The target, methylthioribulose-1-phosphate dehydratase from Bacillaceae: MFPTNLKPSAETLIHTAIYQLIPNCEAVFHVHTIYNNLISDLYGDQGKVTFTKHEIIKAFDIWKEDASITVPIVENYASIPKLAEEIGGVIQPGVPGVLIRNHGIYVWGDSEFTAKRHLEAFEFLFEYQIKMFFLKKFNQTF

The starting minibinder, 74 residues long: EHLRVAVDVEGMIKDIDVKVDGNIVTVRAIDLDGKEREYTVEIDLNKDSAVFSFTLESPSGTPDITVNVLVVHN

Modelled complex:
Amino acid sequence: MFPTNLKPSAETLIHTAIYQLIPNCEAVFHVHTIYNNLISDLYGDQGKVTFTKHEIIKAFDIWKEDASITVPIVENYASIPKLAEEIGGVIQPGVPGVLIRNHGIYVWGDSEFTAKRHLEAFEFLFEYQIKMFFLKKFNQTF
Amino acid sequence: EHLRVAVDVEGMIKDIDVKVDGNIVTVRAIDLDGKEREYTVEIDLNKDSAVFSFTLESPSGTPDITVNVLVVHN
């Protein structure tokens, strides 16, 4: 959250932490979507969520056999310095995002194009997982 | 030139898109109702950074969305 004055906000601390930890990071997006919120709460107790076998995982430059990506999830700490510390502590090499439980996602890339590609891939995976969860619960007897 | 961009969206969105063309930064946000707002700003390359924001006003039923943008010039 940016205040109206030019003083760096507490959320600027989070963006700065990501820029400092990630080589060649040129864009960072923080967004709140229905699906990133749902996923972060559904898997929040586990502190992470893993996606496998999706072709779209290649968008993260992961194309090995049994490709998978594990996205860390942190609790939504009210203290922004604490939140920044927790995010910095869970960032994984090759995983350009961190979920904040019932809040949103930070996603990044080496350009605005790459950051957008990562965001799209994450949002696809989140939506797919939630929808597949519901389909399985409806018990497909036909 | 070389711009680093941080975008923070307050409120719930459907989509966000950012384009950088030289010193021109364009940010487009789409709310849950599919309404979009696009904002274009020319960055002053004589400054180390710029901060700007814009709001998508909700006609009804959804909270307003505020998009905050920080641009850093190296």
């Amino acid at each position: 959250m940016f205040p109206t004055n030019l003083k760096p906000s507490a959320e600027t601390l989070i963006h700065t932490a990501i820029y400092q930890l990630i080589p060649n990071c040129e864009a960072v997006f923080h967004v709140h979507t229905i699906y990133n919120n749902l996923i972060s709460d559904l898997y929040g107790d586990q502190g992470k969520v893993t996606f496998t076998k999706h072709e779209i995982i290649k968008a993260f430059d992961i194309w090995k056999e049994d490709a998978s990506i594990t996205v860390p999830i942190v609790e939504n700490y009210a203290s922004i310095p604490k939140l920044a510390e927790e995010i910095g502590g869970v960032i994984q090499p090759g995983v350009p995002g961190v979920l904040i439980r019932n809040h949103g996602i930070y996603v990044w890339g080496d350009s605005e194009f790459t950051a957008k590609r990562h965001l799209e891939a994450f949002e696809f995976l989140f939506e797919y997982q939630i929808k597949m969860f519901f389909l399985k619960k409806f018990n497909q007897t036909f | 030139e070389h711009l680093r961009v941080a975008v923070d969206v307050e409120g719930m969105i459907k989509d966000i898109d950012v384009k950088v063309d030289g010193n021109i930064v364009t940010v487009r946000a789409i709310d849950l109702d599919g309404k979009e707002r696009e904002y274009t700003v020319e960055i002053d390359l004589n400054k180390d950074s710029a901060v700007f924001s814009f709001t998508l006003e909700s006609p009804s039923g959804t909270p307003d969305i505020t998009v905050n943008v920080l641009v850093v010039h190296n």

The site centered on a target β-strand. Binder Val5, Val7 and Val9, in strand 1, paired through backbone hydrogen bonds with target Glu26, Val28 and His30, and the following loop lay against target His32 to Ile34. Helices flanked the pairing: strand 1 touched target His15 and Tyr19, while binder strand 2 reached target Glu112 and Lys116.

All structures here were modeled, and the effects on binding are estimates that no experiment has tested. Each step was compared with the baseline, the best design up to that point. Residues belong to the binder unless labeled as the target's.

## Step 1: positions 10 and 15

Glu10Tyr + Asp15Asn was computed to be unfavorable. The loop tyrosine rested against target His32, which glutamate had only grazed, but Asn15 in strand 2 lacked the salt bridge to target Lys116. The lost charge pair may have outweighed the added packing.

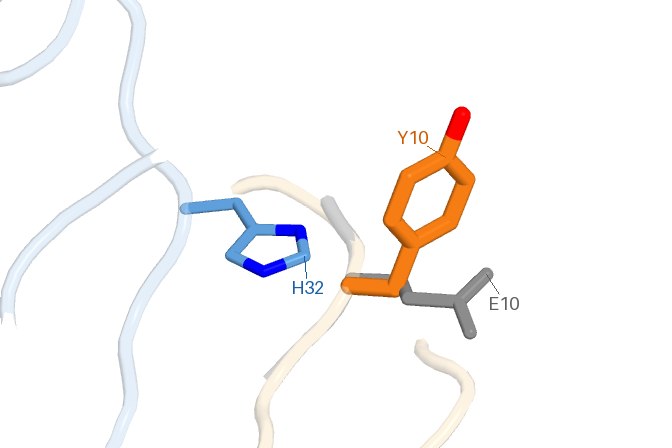
Glu10Tyr beside target His32, with the old binder laid onto the new pose, the old side chain gray, the new orange and the target blue. Dashes in these pictures mark polar contacts in a single prediction; the text follows the consensus of the predictions, so the two can differ.

## Step 2: positions 3 and 18

Leu3Ile + Val18Ser caused a large predicted loss, and the binder could not be placed reliably. Leu3 had been marginal to the interface, whereas Val18 in strand 2 had lain against target Phe29 and Glu112. A small polar serine plausibly covered the aromatic ring poorly.

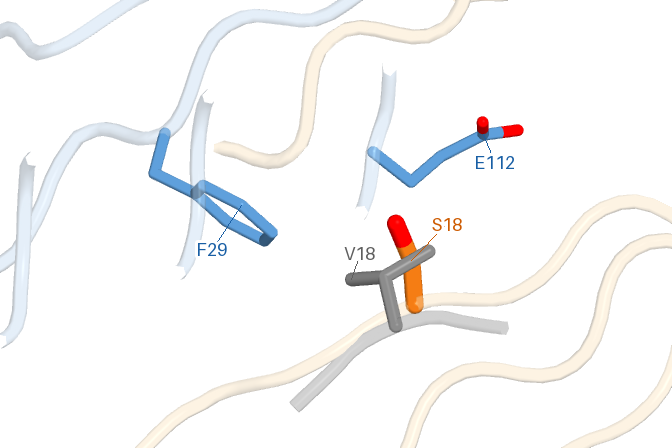
Val18Ser with target Phe29 and Glu112.

## Step 3: positions 12 and 16

With Met12Gln + Ile16Val, predicted affinity rose, and both entered the baseline. Val16 kept the backbone hydrogen bond to target Lys116 but leaned on target Phe29 instead of target Val31, and Asp17 settled against the same lysine. Loop contact diminished at Gln12, so a better-seated strand 2 was one possible explanation.

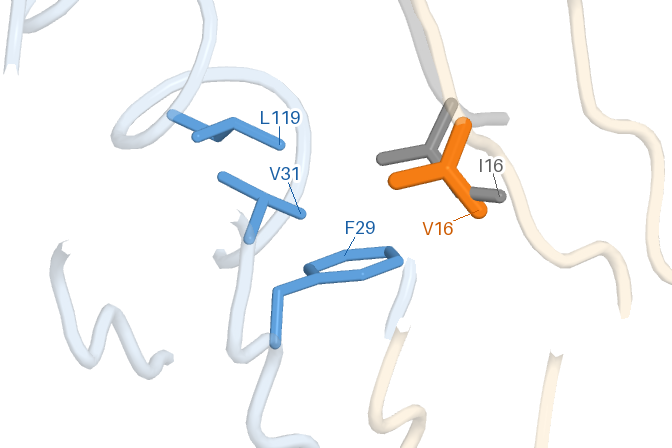
Ile16Val with target Phe29, Val31 and Leu119.

## Step 4: positions 7 and 12

Val7Ser + Gln12Asn was far inferior by the score and yielded no trustworthy pose. Val7 had occupied the middle of the paired strand, against target Phe29, while Gln12 was peripheral. Serine's smaller nonpolar surface and lower preference for strands offered a likely reason.

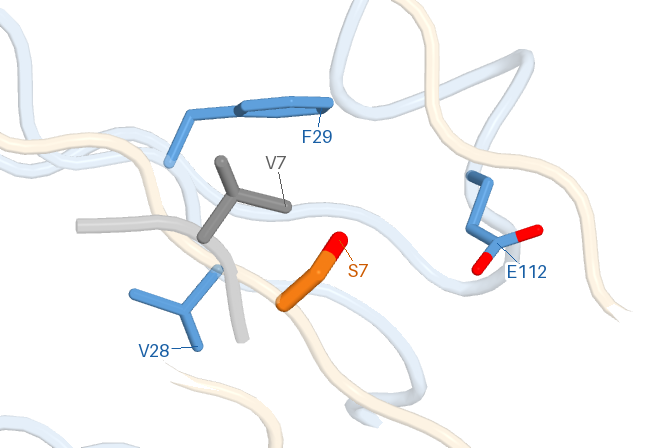
Val7Ser with target Val28, Phe29 and Glu112.

## Step 5: positions 17 and 19

Asp17Met + Lys19His weakened predicted binding. Asp17 had lain against target Lys116, where a negative charge should be welcome, but methionine found no lasting partner. Farther along strand 2, His19 only brushed target Glu112 and Phe113.

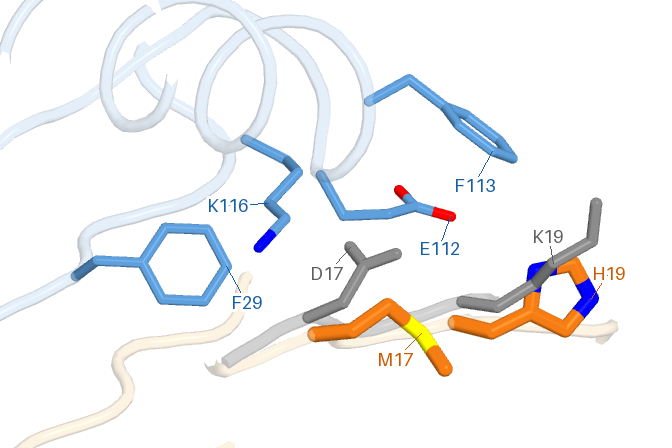
Asp17Met + Lys19His with target Phe29, Glu112, Phe113 and Lys116.

## Step 6: positions 7 and 12

Val7Ile + Gln12Asn left predicted affinity about level and was not retained. Isoleucine, nonpolar and β-branched like valine, preserved the strand pairing and the contact with target Phe29. Because Asn12 was tolerated here, Ser7 became the likelier cause of the loss in step 4.

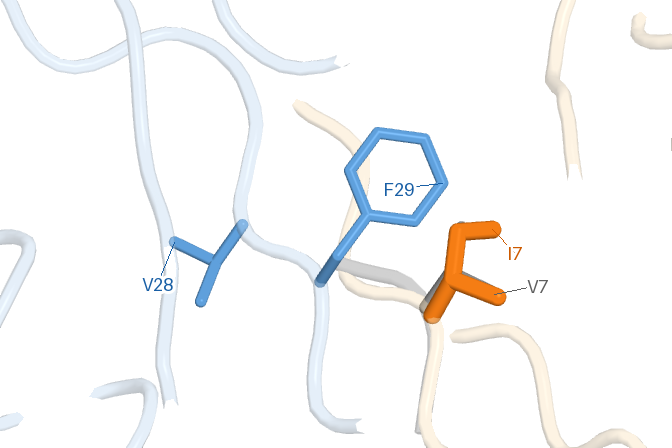
Val7Ile with target Val28 and Phe29.

## Step 7: positions 9 and 19

After Val9Tyr + Lys19Asn, predicted affinity fell sharply, and the binder's placement became uncertain. Val9 had paired with the backbone of target His30, whereas Lys19 had scarcely reached the target. A bulky ring may have crowded the end of strand 1.

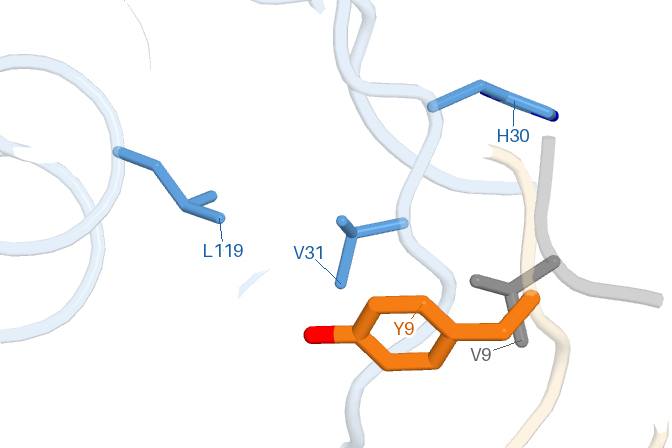
Val9Tyr with target His30, Val31 and Leu119.

## Step 8: positions 8 and 9

Asp8Glu + Val9Glu was computed to be strongly unfavorable. Glu8 added a hydrogen bond to target His15, and Glu9 to the backbone of target His32. However, Glu8 remained near the like charge of target Glu11, and Glu9 lay against nonpolar target Val31. Stripping water from that carboxylate may have cost more than the bonds returned.

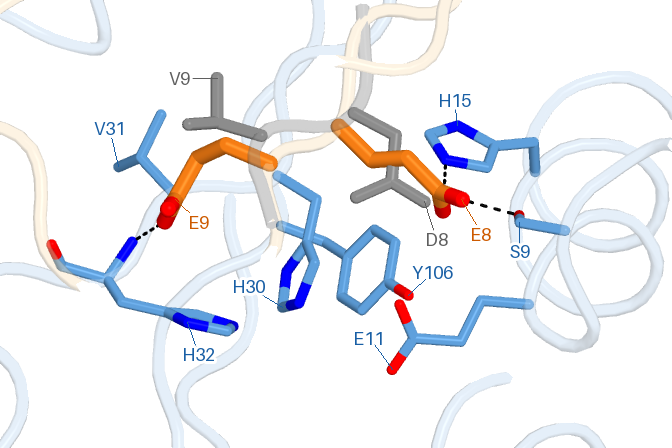
Asp8Glu + Val9Glu with target Glu11, His15, Val31 and His32.

## Step 9: positions 8 and 11

Predicted binding was much weaker with Asp8Glu + Gly11Leu. The longer acid lost aspartate's hydrogen bond to target Ser9 and pressed against target Glu11, suggesting repulsion. Leu11 hardly engaged the target and may have strained a loop suited to glycine's flexibility.

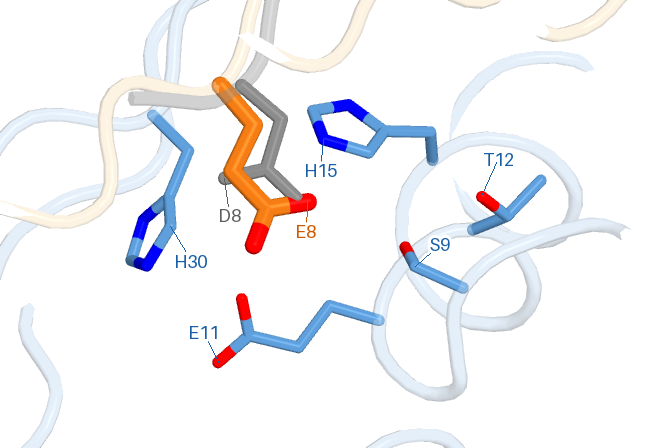
Asp8Glu with target Ser9, Glu11, His15 and His30.

## Step 10: positions 68 and 70

Asn68His + Leu70Glu produced a predicted gain and became the baseline. In strand 6, Leu70 had only skimmed target Thr12, whereas glutamate hydrogen-bonded to target Thr12 and His15. His68 made no persistent contact, and Asp8 exchanged its bond to target Ser9 for bonds to target His15 and Tyr106. An acid plausibly suited this polar helix face, although neither substitution was tested alone.

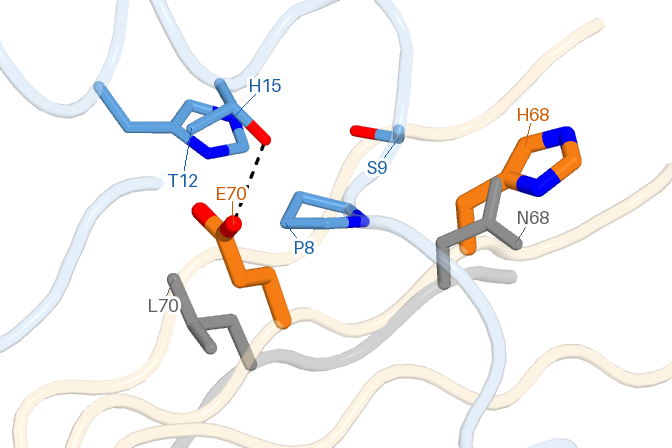
Asn68His + Leu70Glu with target Pro8, Ser9, Thr12 and His15.

## Step 11: positions 10 and 63

Glu10Asp + Pro63Ala was superior by the score and was carried forward. Asp10 just reached target His32, and position 63 in strand 6 stayed off the interface, so direct contacts did not explain the result. Elsewhere, Val5 regained a backbone bond to target Tyr19 and His68 met target His15, while Arg4 and Asp8 gave up some hydrogen bonding.

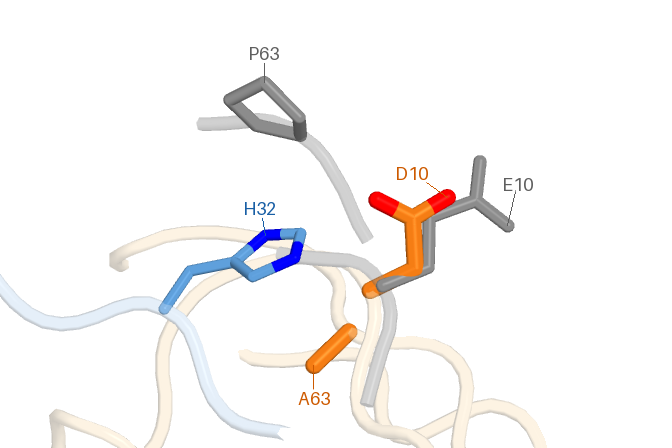
Glu10Asp + Pro63Ala with target His32.

## Step 12: positions 3 and 4

Leu3Val + Arg4Glu brought a predicted loss. Early in strand 1, Arg4 had lain across target Tyr19 and Glu26; glutamate kept only the tyrosine contact, and His2 lost its hydrogen bond to target Glu26. Position 3 remained marginal, so repulsion between the acids seemed a reasonable explanation.

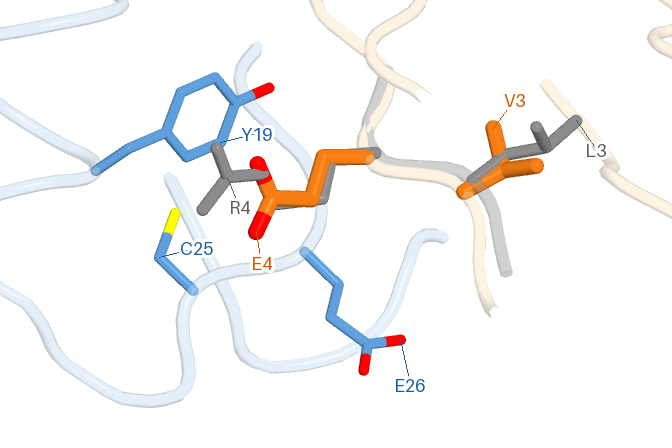
Leu3Val + Arg4Glu with target Tyr19, Cys25 and Glu26.

## Step 13: positions 7 and 54

With Val7Asn + Phe54Ile, predicted affinity fell steeply. The strand pairing survived, and position 54 in strand 5 still met target Met1. Target Phe29, however, now faced a polar amide and lost contact with Val16, again suggesting that position 7 needed a nonpolar side chain.

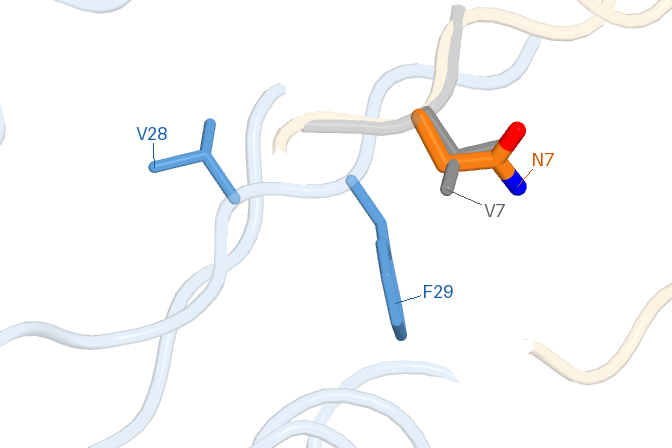
Val7Asn with target Val28 and Phe29.

## Step 14: positions 6 and 9

Ala6Leu + Val9Glu was inferior by the score. Leu6 extended to target Val28, while Glu9 traded valine's packing against target Val31 for hydrogen bonds with target His32. Asp8 also lost its bond to target His15. As in step 8, new polar bonds apparently could not replace a compact nonpolar side chain.

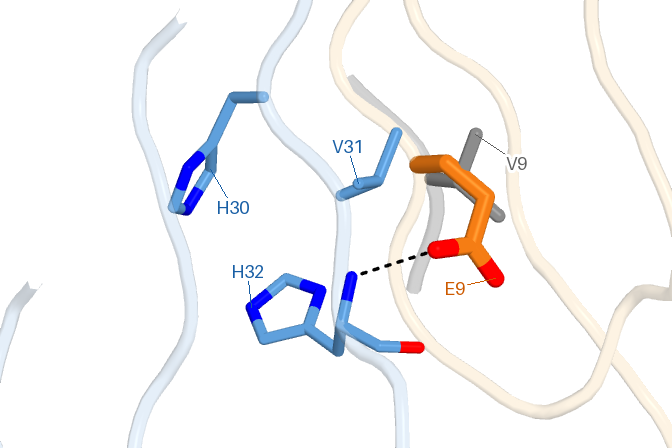
Val9Glu with target His30, Val31 and His32.

## Step 15: positions 4 and 51

Arg4Ser + Val51Thr gave weaker predicted binding. Ser4 still touched target Tyr19 and Glu26, and Thr51 in strand 5 only grazed the target's N-terminal segment. Removing a positive charge near target Glu26 may have mattered, as may Glu70's lost contact with target Tyr19.

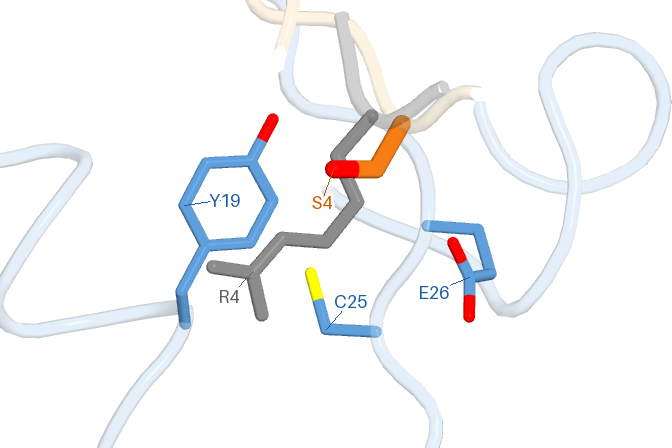
Arg4Ser with target Tyr19, Cys25 and Glu26.

## Step 16: positions 6 and 68

Ala6Gln + His68Leu was computed to be unfavorable. Gln6 hydrogen-bonded to target His15, and Arg4 formed a salt bridge with target Glu26. These additions apparently failed to offset what leucine gave up: His68's hydrogen bond to target Ser9 and its packing against target His15.

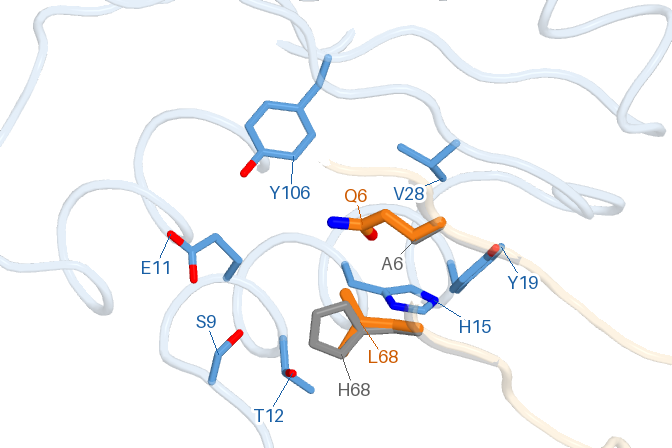
Ala6Gln + His68Leu with target Ser9, Thr12, His15 and Val28.

## Step 17: positions 6 and 52

Ala6Leu + Phe52Thr was roughly neutral by the score, and the baseline stood. Leu6 again reached target Val28, while Thr52 lost a faint contact with target Met1. Added packing may have balanced hydrogen bonds lost at Val5 and Asp8. This tolerance of Leu6 pointed to Glu9 as the liability in step 14.

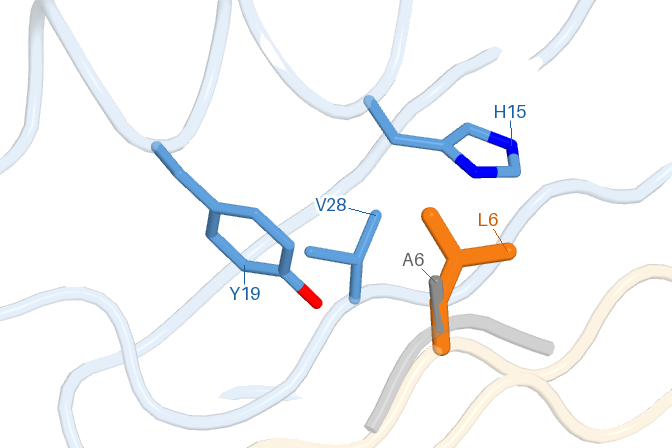
Ala6Leu with target His15, Tyr19 and Val28.

## Step 18: positions 2 and 12

His2Arg + Gln12Leu left predicted binding essentially unchanged and was not kept. Arginine turned the hydrogen bond with target Glu26 into a salt bridge, and Leu12 lay against target His32, but Val5 lost its backbone bond to target Tyr19. Closer contact at these edges seemed to offer little net benefit.

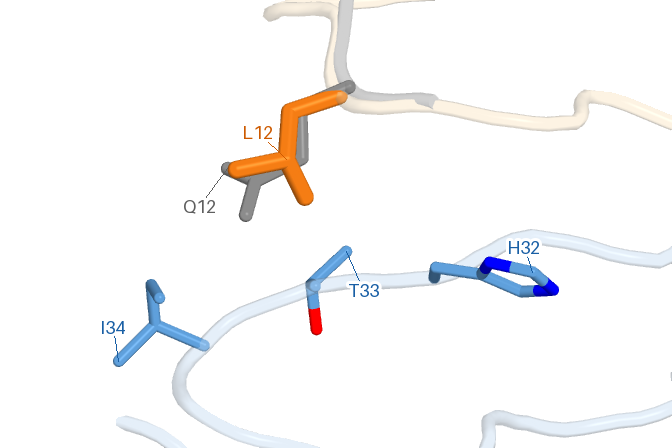
Gln12Leu with target His32, Thr33 and Ile34.

## Step 19: positions 15 and 51

Predicted affinity fell with Asp15Leu + Val51Ile. Leucine removed a like charge near target Glu120 but also the salt bridge to target Lys116, while Ile51 made only glancing contacts. Together with step 1, this suggested that the acid at position 15 was worth keeping.

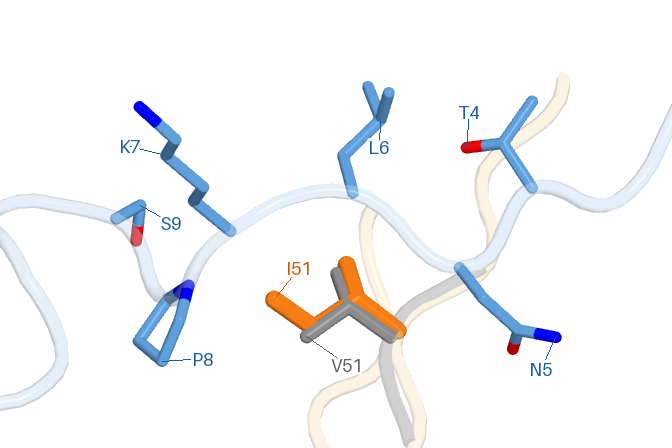
Val51Ile with target Thr4 through Ser9.

## The resulting design

The best design came from step 11 and was far superior to the start by the score. It carried Glu10Asp + Met12Gln + Ile16Val + Pro63Ala + Asn68His + Leu70Glu, and its interface was modeled with confidence.

Its sequence: EHLRVAVDVDGQIKDVDVKVDGNIVTVRAIDLDGKEREYTVEIDLNKDSAVFSFTLESPSGTADITVHVEVVHN

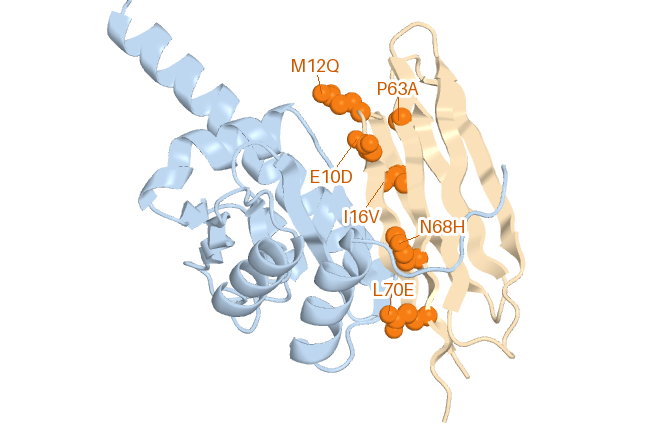
The final complex, with the target pale blue, the binder pale orange and side chains that differ from the start as orange spheres.

Since substitutions came in pairs, preferences at single positions remained inferences. The predictions favored a binder strand paired with target Glu26 to His30 and backed by compact nonpolar side chains: valine or isoleucine at 7 and valines at 16 and 18 around target Phe29, with valine at 9 against target Val31.

Around that core, they favored Asp15 and Asp17 beside target Lys116, Arg4 near target Tyr19 and Glu26, and the short Asp8 with polar His68 and Glu70 along target Ser9 to Tyr19. Positions 2, 6 and 12 allowed some variation. The predictions disfavored designs with polar residues at 7 or 18, a bulky or charged residue at 9, a longer acid at 8, or loss of the complementary charge at 4, 15 or 17, even when new hydrogen bonds appeared.